The surface that the binder covers is mostly helical, with exposed aromatic side chains lying among small glycines and alanines. A short loop links the helical stretches, and a few polar, charged and strand residues complete the patch. It belongs to a RelE/ParE family toxin of a type II toxin-antitoxin system from the Bacteroidota/Chlorobiota group, and the binder is a nanobody of 118 residues.

Target sequence: MDKRERKEVNVSAAFNEDIAEVYAYGEELFGRVAAKSFVSDIYSRIWNLDIEWRLHPECRHLPTKDKRYRNIILGNYLIIYRIKKVRILVLRILHEVKQRNRETEKQRNREN

Starting nanobody: EVQLVESGGGLVQPGGSLTLSCAASGSDFSLLVMAWYRQAPGKKRELVAGISTTGDTEYMDSVKGRFTISRDNAKNSVYLQMNSLRAEDTAVYYCAAYLNYEGFRPYWGQGTLVTVSS

Predicted complex (target, then binder):
Amino acid sequence: MDKRERKEVNVSAAFNEDIAEVYAYGEELFGRVAAKSFVSDIYSRIWNLDIEWRLHPECRHLPTKDKRYRNIILGNYLIIYRIKKVRILVLRILHEVKQRNRETEKQRNREN
Amino acid sequence: EVQLVESGGGLVQPGGSLTLSCAASGSDFSLLVMAWYRQAPGKKRELVAGISTTGDTEYMDSVKGRFTISRDNAKNSVYLQMNSLRAEDTAVYYCAAYLNYEGFRPYWGQGTLVTVSS
């Protein structure tokens, strides 16, 4: 068996809205340099999911038998993704304290 | 854990110059985004200048052309050269560091006082 199964990584429209809000928050409070740096790291982690999709813990708020919803943990942020047959779909990036539970439940409802 | 130690603050006349220094330890300095903030009494803390891991810089409008941020990765240090100082530059100046993978969770130094007064 191949040591590393590769999947294509796609981002959702909801994620694109989320990341714009993350950038705007960071730019306002911490400046353009810090905001660009964090957003760049977020995308780097996302593109590595093509190989690393098995390495992250299950999203506790979206349990399934096959653990298909997982999250990358970056400080106070969660990047939620879904494992599909040939793809990884990046769904949301949420600030852990503010909107985590609400956005996670919304995402699951959208996919049903 | 990132630790930051500022130095170089003091009393200076209007029009004068100071260089602030900040030494970092506890992490690979090349991974740190570095910044200087300042806070005057009764005012909100504000970003003065920032410098990315690759050397890109930004400045608040009121200090552009007067202040220069720079970094020396060999010495694990960031500097703020402050020229043409004005009374409104009087504040406690704080060094800050961000690790890319920790989000917007800065590490702070204890601050160094800059007083611009006749």
């Amino acid at each position: 068996m191949d040591k590393r199964e590769r999947k294509e990584v796609n981002v959702s429209a909801a994620f694109n809205e989320d990341i714009a809000e993350v950038y705007a928050y960071g730019e306002e409070l911490f400046g353009r340099v810090a905001a660009k740096s964090f957003v760049s790291d977020i995308y780097s982690r996302i593109w590595n999911l093509d190989i690393e999709w098995r390495l992250h813990p299950e999203c506790r708020h979206l349990p399934t038998k096959d653990k298909r919803y997982r999250n990358i943990i970056l400080g106070n942020y969660l990047i939620i993704y879904r494992i599909k047959k040939v793809r990884i779909l990046v769904l949301r990036i949420l600030h852990e304290v503010k909107q985590r539970n609400r956005e996670t439940e919304k995402q699951r409802n959208r996919e049903n | 854990e990132v630790q930051l130690v500022e130095s170089g603050g003091g009393l200076v006349q209007p029009g004068g110059s100071l260089t602030l220094s900040c030494a970092a330890s506890g992490s690979d300095f090349s991974l740190l985004v570095m910044a200087w903030y300042r806070q005057a009494p009764g005012k909100k803390r504000e970003l003065v200048a920032g410098i990315s891991t690759t050397g890109d810089t930004e400045y608040m409008d009121s200090v552009k052309g007067r202040f220069t941020i720079s970094r020396d990765n060999a010495k694990n240090s960031v500097y703020l050269q402050m020229n043409s100082l004005r009374a409104e530059d009087t504040a406690v100046y704080y060094c800050a560091a961000y690790l890319n993978y920790e989000g917007f969770r800065p590490y702070w130094g204890q601050g160094t006082l800059v007083t611009v007064s006749s």

Every structure and every effect on binding here is a computed estimate, presumably reasonable but never measured. Residues are numbered sequentially along each chain, not by an antibody scheme, and CDR1 to CDR3 are the nanobody's variable loops. Each trial mutates the best design so far, the incumbent, and is compared with it.

Trial 1 is Tyr98Phe in CDR3, where the tyrosine rests against target Phe30 and Ala34. Compared with the start, the mutant is predicted to bind better, and it becomes the incumbent. Phenylalanine keeps both contacts, and binder Val33 now also meets target Val33. Both partners of the ring are nonpolar, so they probably offer little to a hydroxyl.

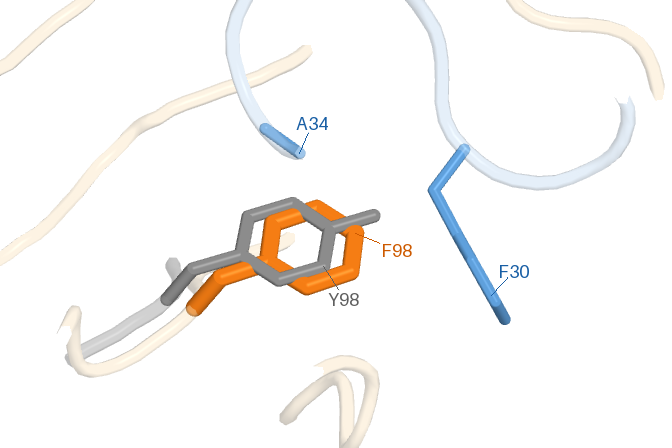
Tyr98Phe beside target Phe30 and Ala34, with the old side chain gray, the new one orange and target residues blue. These views use one predicted model apiece and draw its polar contacts as dashes; a bond that most other predictions lack is treated as absent in the text.

Trial 2 is Glu58His+Phe104Tyr. Glu58, in CDR2, lies against target Gly31, Arg32 and Val33 and hydrogen bonds to the backbone of the latter two. Phe104, in CDR3, sits in a pocket of target Val22, Tyr25, Gly26, Phe30, Ala35, Phe38 and Tyr77. According to the prediction, the pair makes the binder far worse at holding the target. No reliable bound structure emerges. Losing the glutamate's hydrogen bonds is a plausible cause, but this trial cannot separate the two mutations.

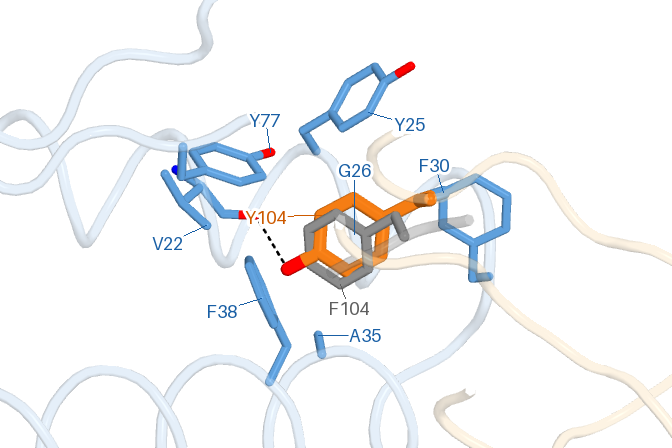
Phe104Tyr among target Val22, Tyr25, Phe30, Phe38 and Tyr77.

Trial 3 is Ile51Phe+Glu58Leu, both in CDR2. Ile51 only grazes target Val33, while Glu58 bonds to the target backbone. When binding is computed, the pair hurts it badly, and the nanobody cannot be placed with confidence. Leucine's side chain cannot accept hydrogen bonds, and the larger ring may disturb CDR2; either or both could be responsible.

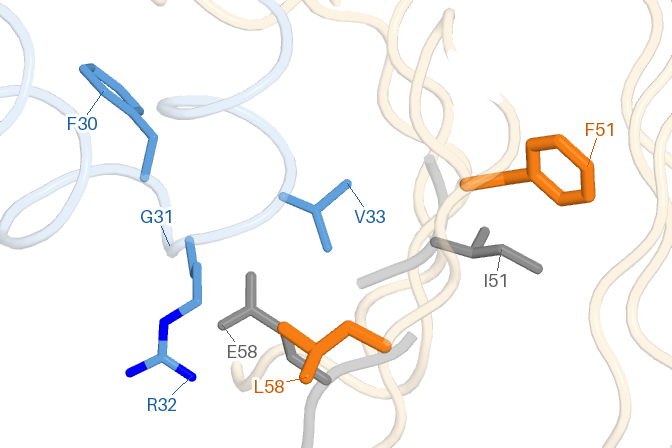
Ile51Phe+Glu58Leu near target Phe30, Gly31, Arg32 and Val33.

Trial 4, Phe104Ser, replaces the ring that lies among target Phe30, Phe38 and their neighbours. Against the incumbent, predicted binding is far worse, with no dependable arrangement of the complex. A small polar side chain presumably leaves this largely hydrophobic pocket empty.

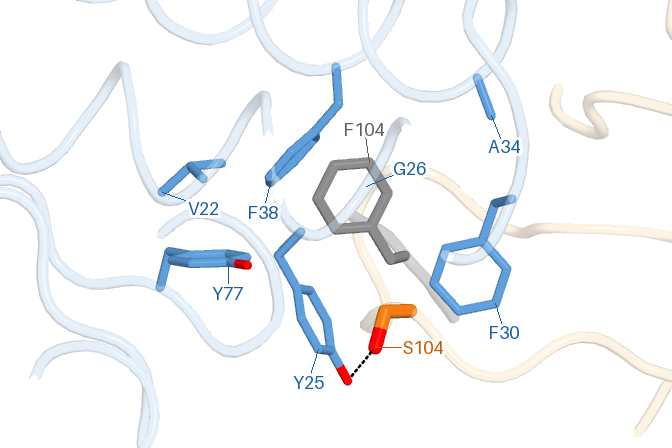
Phe104Ser with target Val22, Tyr25, Phe30, Phe38 and Tyr77.

Trial 5 is Phe98Trp, at the ring touching target Phe30 and Ala34. The prediction makes the binder about as good at holding the target as before, so Phe98 stays. Tryptophan keeps the same partners. Binder Asn100 gains contact with target Phe38, while binder Val33 and Phe104 lose target Val33 and Val22, respectively. There seems to be room for a larger ring, but no net reward.

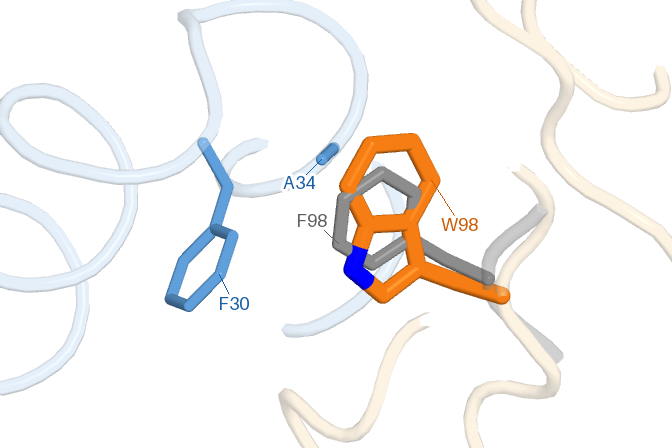
Phe98Trp next to target Phe30 and Ala34.

Trial 6 is Tyr101Met, at a CDR3 residue that brushes target Asp41, Arg45, Leu74 and Gly75. The mutation neither clearly helps nor hurts modelled binding, and it is not kept. Methionine lightly touches all of these except Asp41, and binder Asn100 gains a hydrogen bond to the backbone of target Ser37 and contact with Phe38. Neither side chain at 101 is closely engaged in this background, which may explain the tolerance.

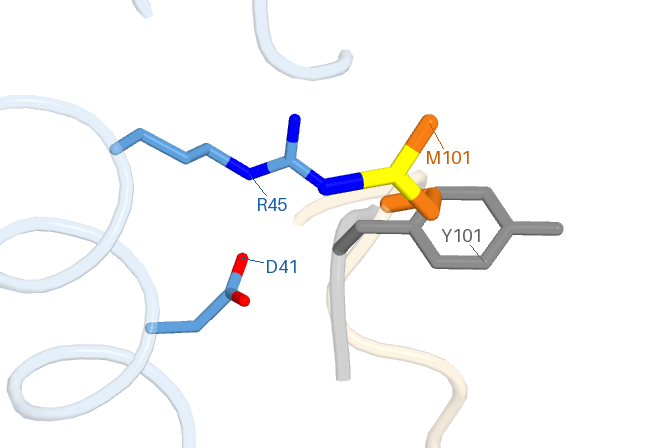
Tyr101Met near target Asp41 and Arg45.

Trial 7, Phe104Gly, removes the side chain from the pocket around target Phe30 and Phe38. Relative to the incumbent, binding is expected to be far worse. The complex has no trustworthy geometry. Glycine offers nothing to fill the pocket and may also make CDR3 more flexible.

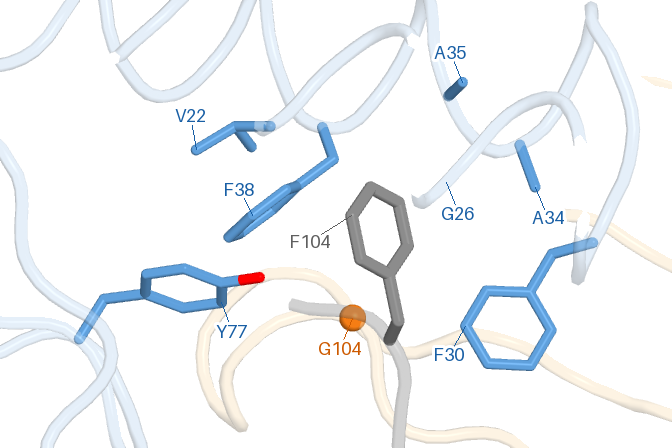
Phe104Gly with target Val22, Phe30, Ala35, Phe38 and Tyr77.

Trial 8, Phe104Asn, puts an amide in place of the same pocket ring. According to the prediction, this makes the binder worse at holding the target. Of the ring's former partners, asparagine retains only Phe38, which binder Asn100 now touches too. That remnant of packing may be why the penalty is smaller than for serine or glycine.

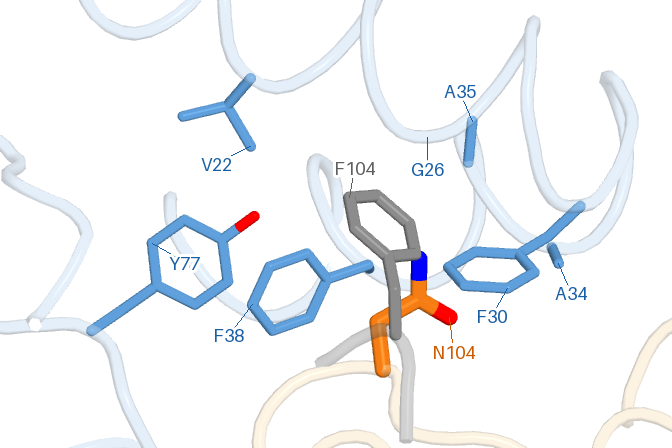
Phe104Asn among target Val22, Gly26, Phe30, Phe38 and Tyr77.

Trial 9 is Phe104Tyr+Arg105Pro. Phe104 occupies the pocket, whereas its CDR3 neighbour Arg105 has no lasting contact with the target. When binding is computed, the pair helps, and both mutations enter the incumbent. Tyrosine keeps the ring's contacts and adds a hydrogen bond to the backbone of target Val22. Proline skims target Phe30 and Asn76 and may stiffen the loop.

The interface also shifts elsewhere. Binder Tyr37, in the framework, now lies against target Phe30 and hydrogen bonds to its backbone. Binder Val33 loses its packing with target Val33 and Ala34, and binder Thr57 loses a backbone hydrogen bond to target Arg32. Since Tyr104 is acceptable here, Glu58His becomes the likelier cause of the result in trial 2.

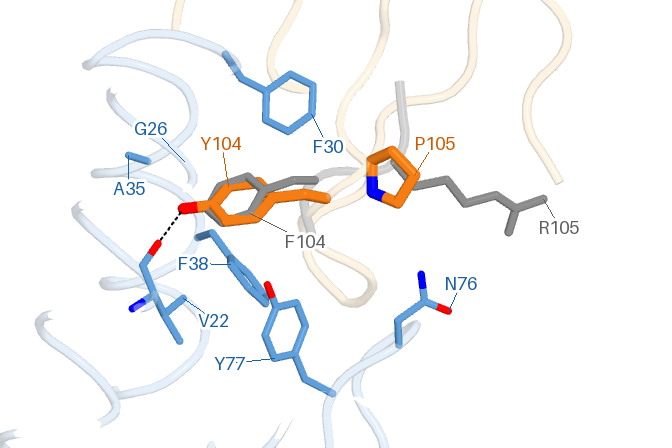
Phe104Tyr+Arg105Pro with target Val22, Phe30, Phe38, Asn76 and Tyr77.

Trial 10, Tyr104Phe, removes the hydroxyl that bonds to target Val22 and leaves Pro105 in place. Against the incumbent, the mutant is predicted to bind worse. The ring stays in the pocket but loses target Val22 and Tyr77, while both it and binder Val33 pick up target Ala34. This comparison isolates the hydroxyl: with proline next door it contributes, probably by fastening the ring to the target backbone.

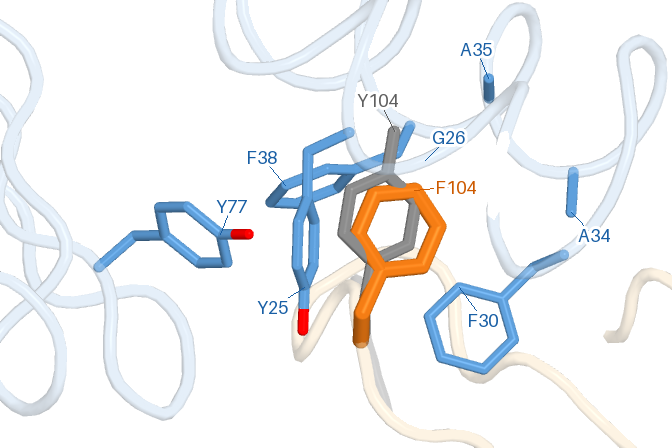
Tyr104Phe among target Tyr25, Phe30, Ala34, Phe38 and Tyr77.

Trial 11 is Glu102Gln, at a CDR3 residue resting on target Gly75. The prediction makes the binder better at holding the target, and the mutation is carried forward. Glutamine makes only glancing contact with target Phe38, Leu74, Gly75 and Asn76, but binder Tyr101 now lies against target Asp41 and hydrogen bonds to it through its own backbone. Removing a negative charge may let the loop settle closer to that aspartate. The benefit of a mutation can thus appear at a neighbouring residue.

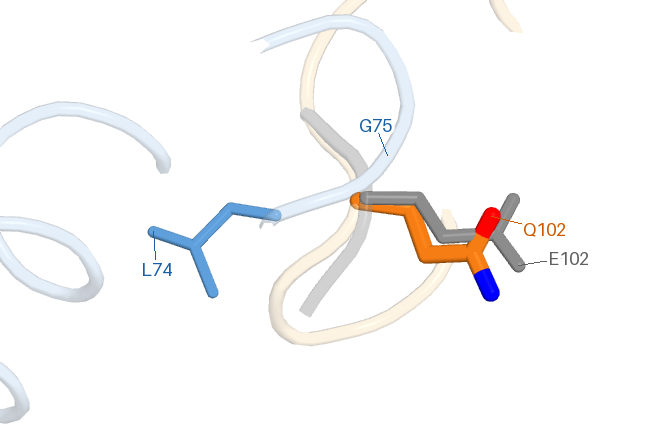
Glu102Gln beside target Leu74 and Gly75.

Trial 12, Phe98Tyr, returns a hydroxyl to the ring on target Phe30 and Ala34. This hurts computed binding severely, and no convincing complex forms. The direction agrees with trial 1 and suggests that a hydroxyl is unwelcome here. The starting design did accommodate Tyr98, however, and the contacts do not explain why the cost is now so large.

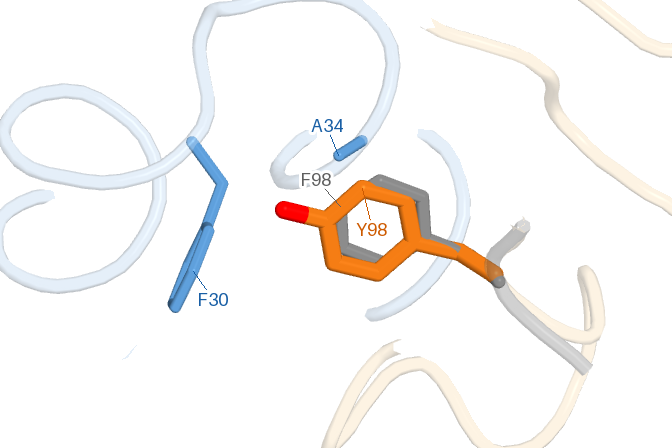
Phe98Tyr with target Phe30 and Ala34.

Trial 13 is Val33Trp in the binder's CDR1, where the valine is in faint contact with target Val33, Ala34 and Ser37. Compared with the incumbent, predicted binding is far worse, and the nanobody's placement becomes uncertain. Light contact need not mean spare room: tryptophan probably collides with the target helix.

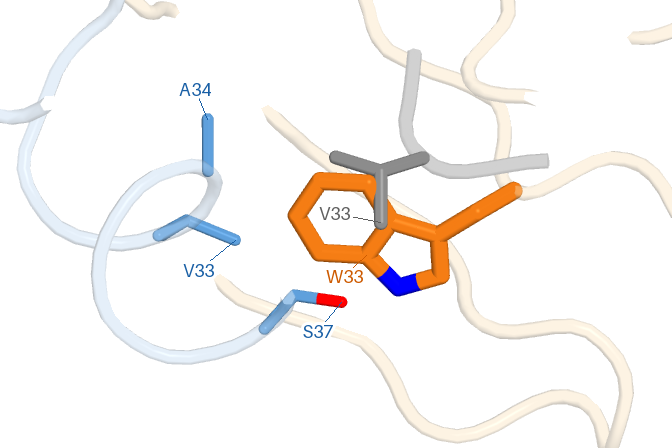
Binder Val33Trp near target Val33, Ala34 and Ser37.

Trial 14 is Glu58Tyr. In the incumbent, the glutamate bonds to the backbone of target Arg32 and Val33 and also forms a salt bridge with Arg32. According to the prediction, the mutation leaves the binder far less able to hold the target, with no reliable bound structure. Here position 58 changes alone. Tyrosine likely cannot reproduce the carboxylate's charge and hydrogen bonding, a reading that also fits the histidine and leucine variants.

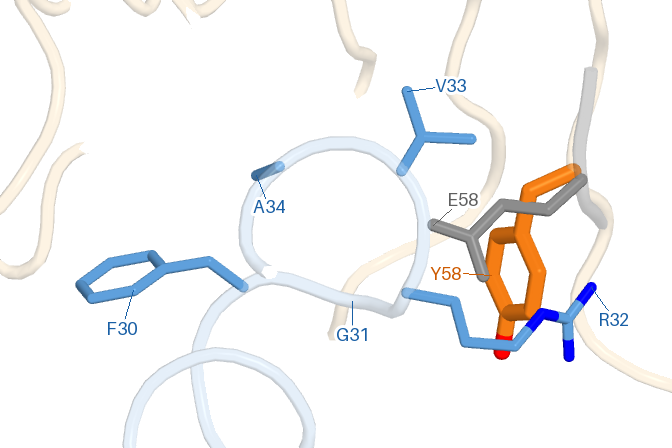
Glu58Tyr beside target Phe30, Gly31, Arg32, Val33 and Ala34.

Trial 15, Tyr104Ile, exchanges the ring that fills the pocket and bonds to target Val22 for a branched aliphatic side chain. Modelled binding suffers greatly, and the complex is left poorly defined. Hydrophobicity alone seems insufficient, as isoleucine lacks the reach, flat face and hydroxyl of tyrosine.

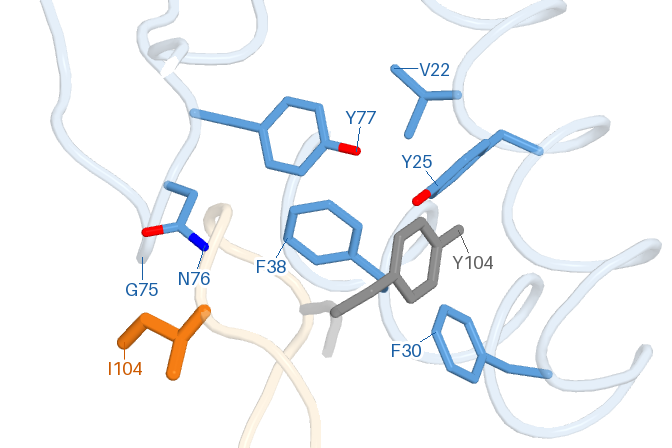
Tyr104Ile among target Val22, Tyr25, Phe30, Phe38 and Tyr77.

Trial 16 is Gly103Asn+Tyr104Trp in CDR3. Gly103 just reaches target Phe38, next to the pocket that Tyr104 occupies. Against the incumbent, the pair is predicted to bind far worse. Asparagine meets target Phe38 and Tyr77, and tryptophan enters the pocket but lacks the Val22 hydrogen bond and the Tyr77 contact. Binder Tyr37 loses its packing with target Phe30, and binder Tyr101 its hold on target Asp41. Added bulk or the loss of glycine's backbone freedom may displace the loop, but neither mutation can be singled out.

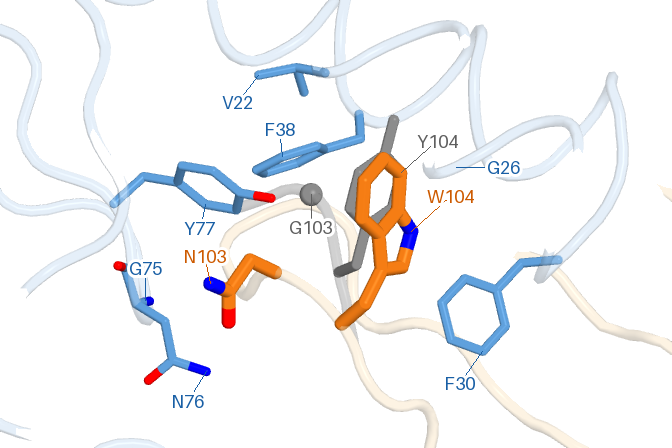
Gly103Asn+Tyr104Trp with target Val22, Phe30, Phe38 and Tyr77.

Trial 17 is Gly50Phe in CDR2, where the glycine grazes target Val33. The prediction makes the binder much worse at holding the target and yields no credible complex. The absence of a side chain here probably lets the target approach, and a phenyl ring would stand in its way.

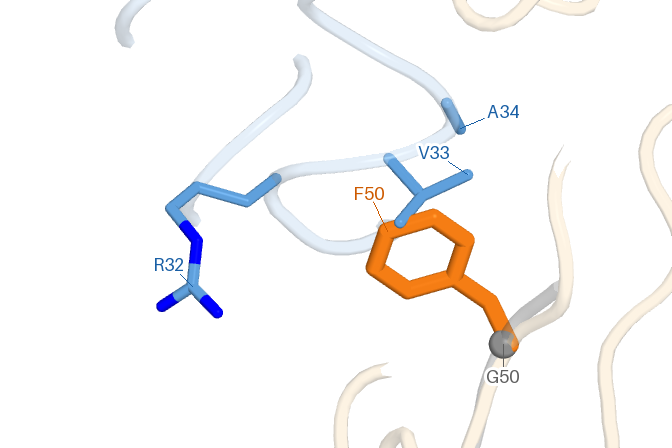
Gly50Phe near target Arg32, Val33 and Ala34.

The best design overall is the incumbent from trial 11, which carries Tyr98Phe+Glu102Gln+Phe104Tyr+Arg105Pro. It is predicted to bind far better than the start, and its interface is modelled with confidence.

Final nanobody: EVQLVESGGGLVQPGGSLTLSCAASGSDFSLLVMAWYRQAPGKKRELVAGISTTGDTEYMDSVKGRFTISRDNAKNSVYLQMNSLRAEDTAVYYCAAFLNYQGYPPYWGQGTLVTVSS

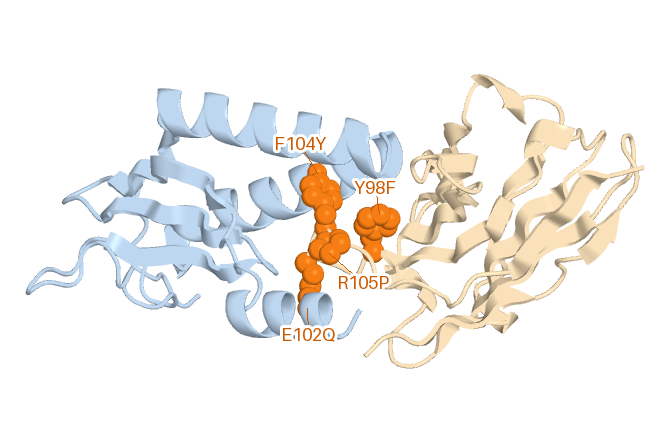
The whole final complex, with the target pale blue, the binder pale orange and the side chains that differ from the start as orange spheres.

The predictions favor a binder that surrounds target Phe30 and fills the pocket beside it. Binder Tyr37, Phe98, Tyr104 and Pro106 all lie against that residue. Position 104 does best with tyrosine, whose ring occupies the pocket while its hydroxyl reaches the backbone of target Val22. That preference is seen alongside Pro105, whose own contribution is not isolated. Position 98 suits an aromatic ring without a hydroxyl, with tryptophan about equal to phenylalanine where it is tried.

Around this core, the predictions favor polar anchors. Glutamate at binder position 58 holds the backbone of target Arg32 and Val33 and pairs with the arginine's charge. Neutral glutamine is preferred to glutamate at 102. Beside it, binder Tyr101 ends up against target Asp41, Arg45 and Leu74, with hydrogen bonds to Asp41 and Ser44, although methionine serves about as well in an earlier background. The changes to avoid, by these predictions, are small or nonaromatic residues at binder position 104, the Gly103Asn+Tyr104Trp pair, tyrosine at 98, loss of the carboxylate at 58, and bulky rings at 33 and 50, where the target appears to need room.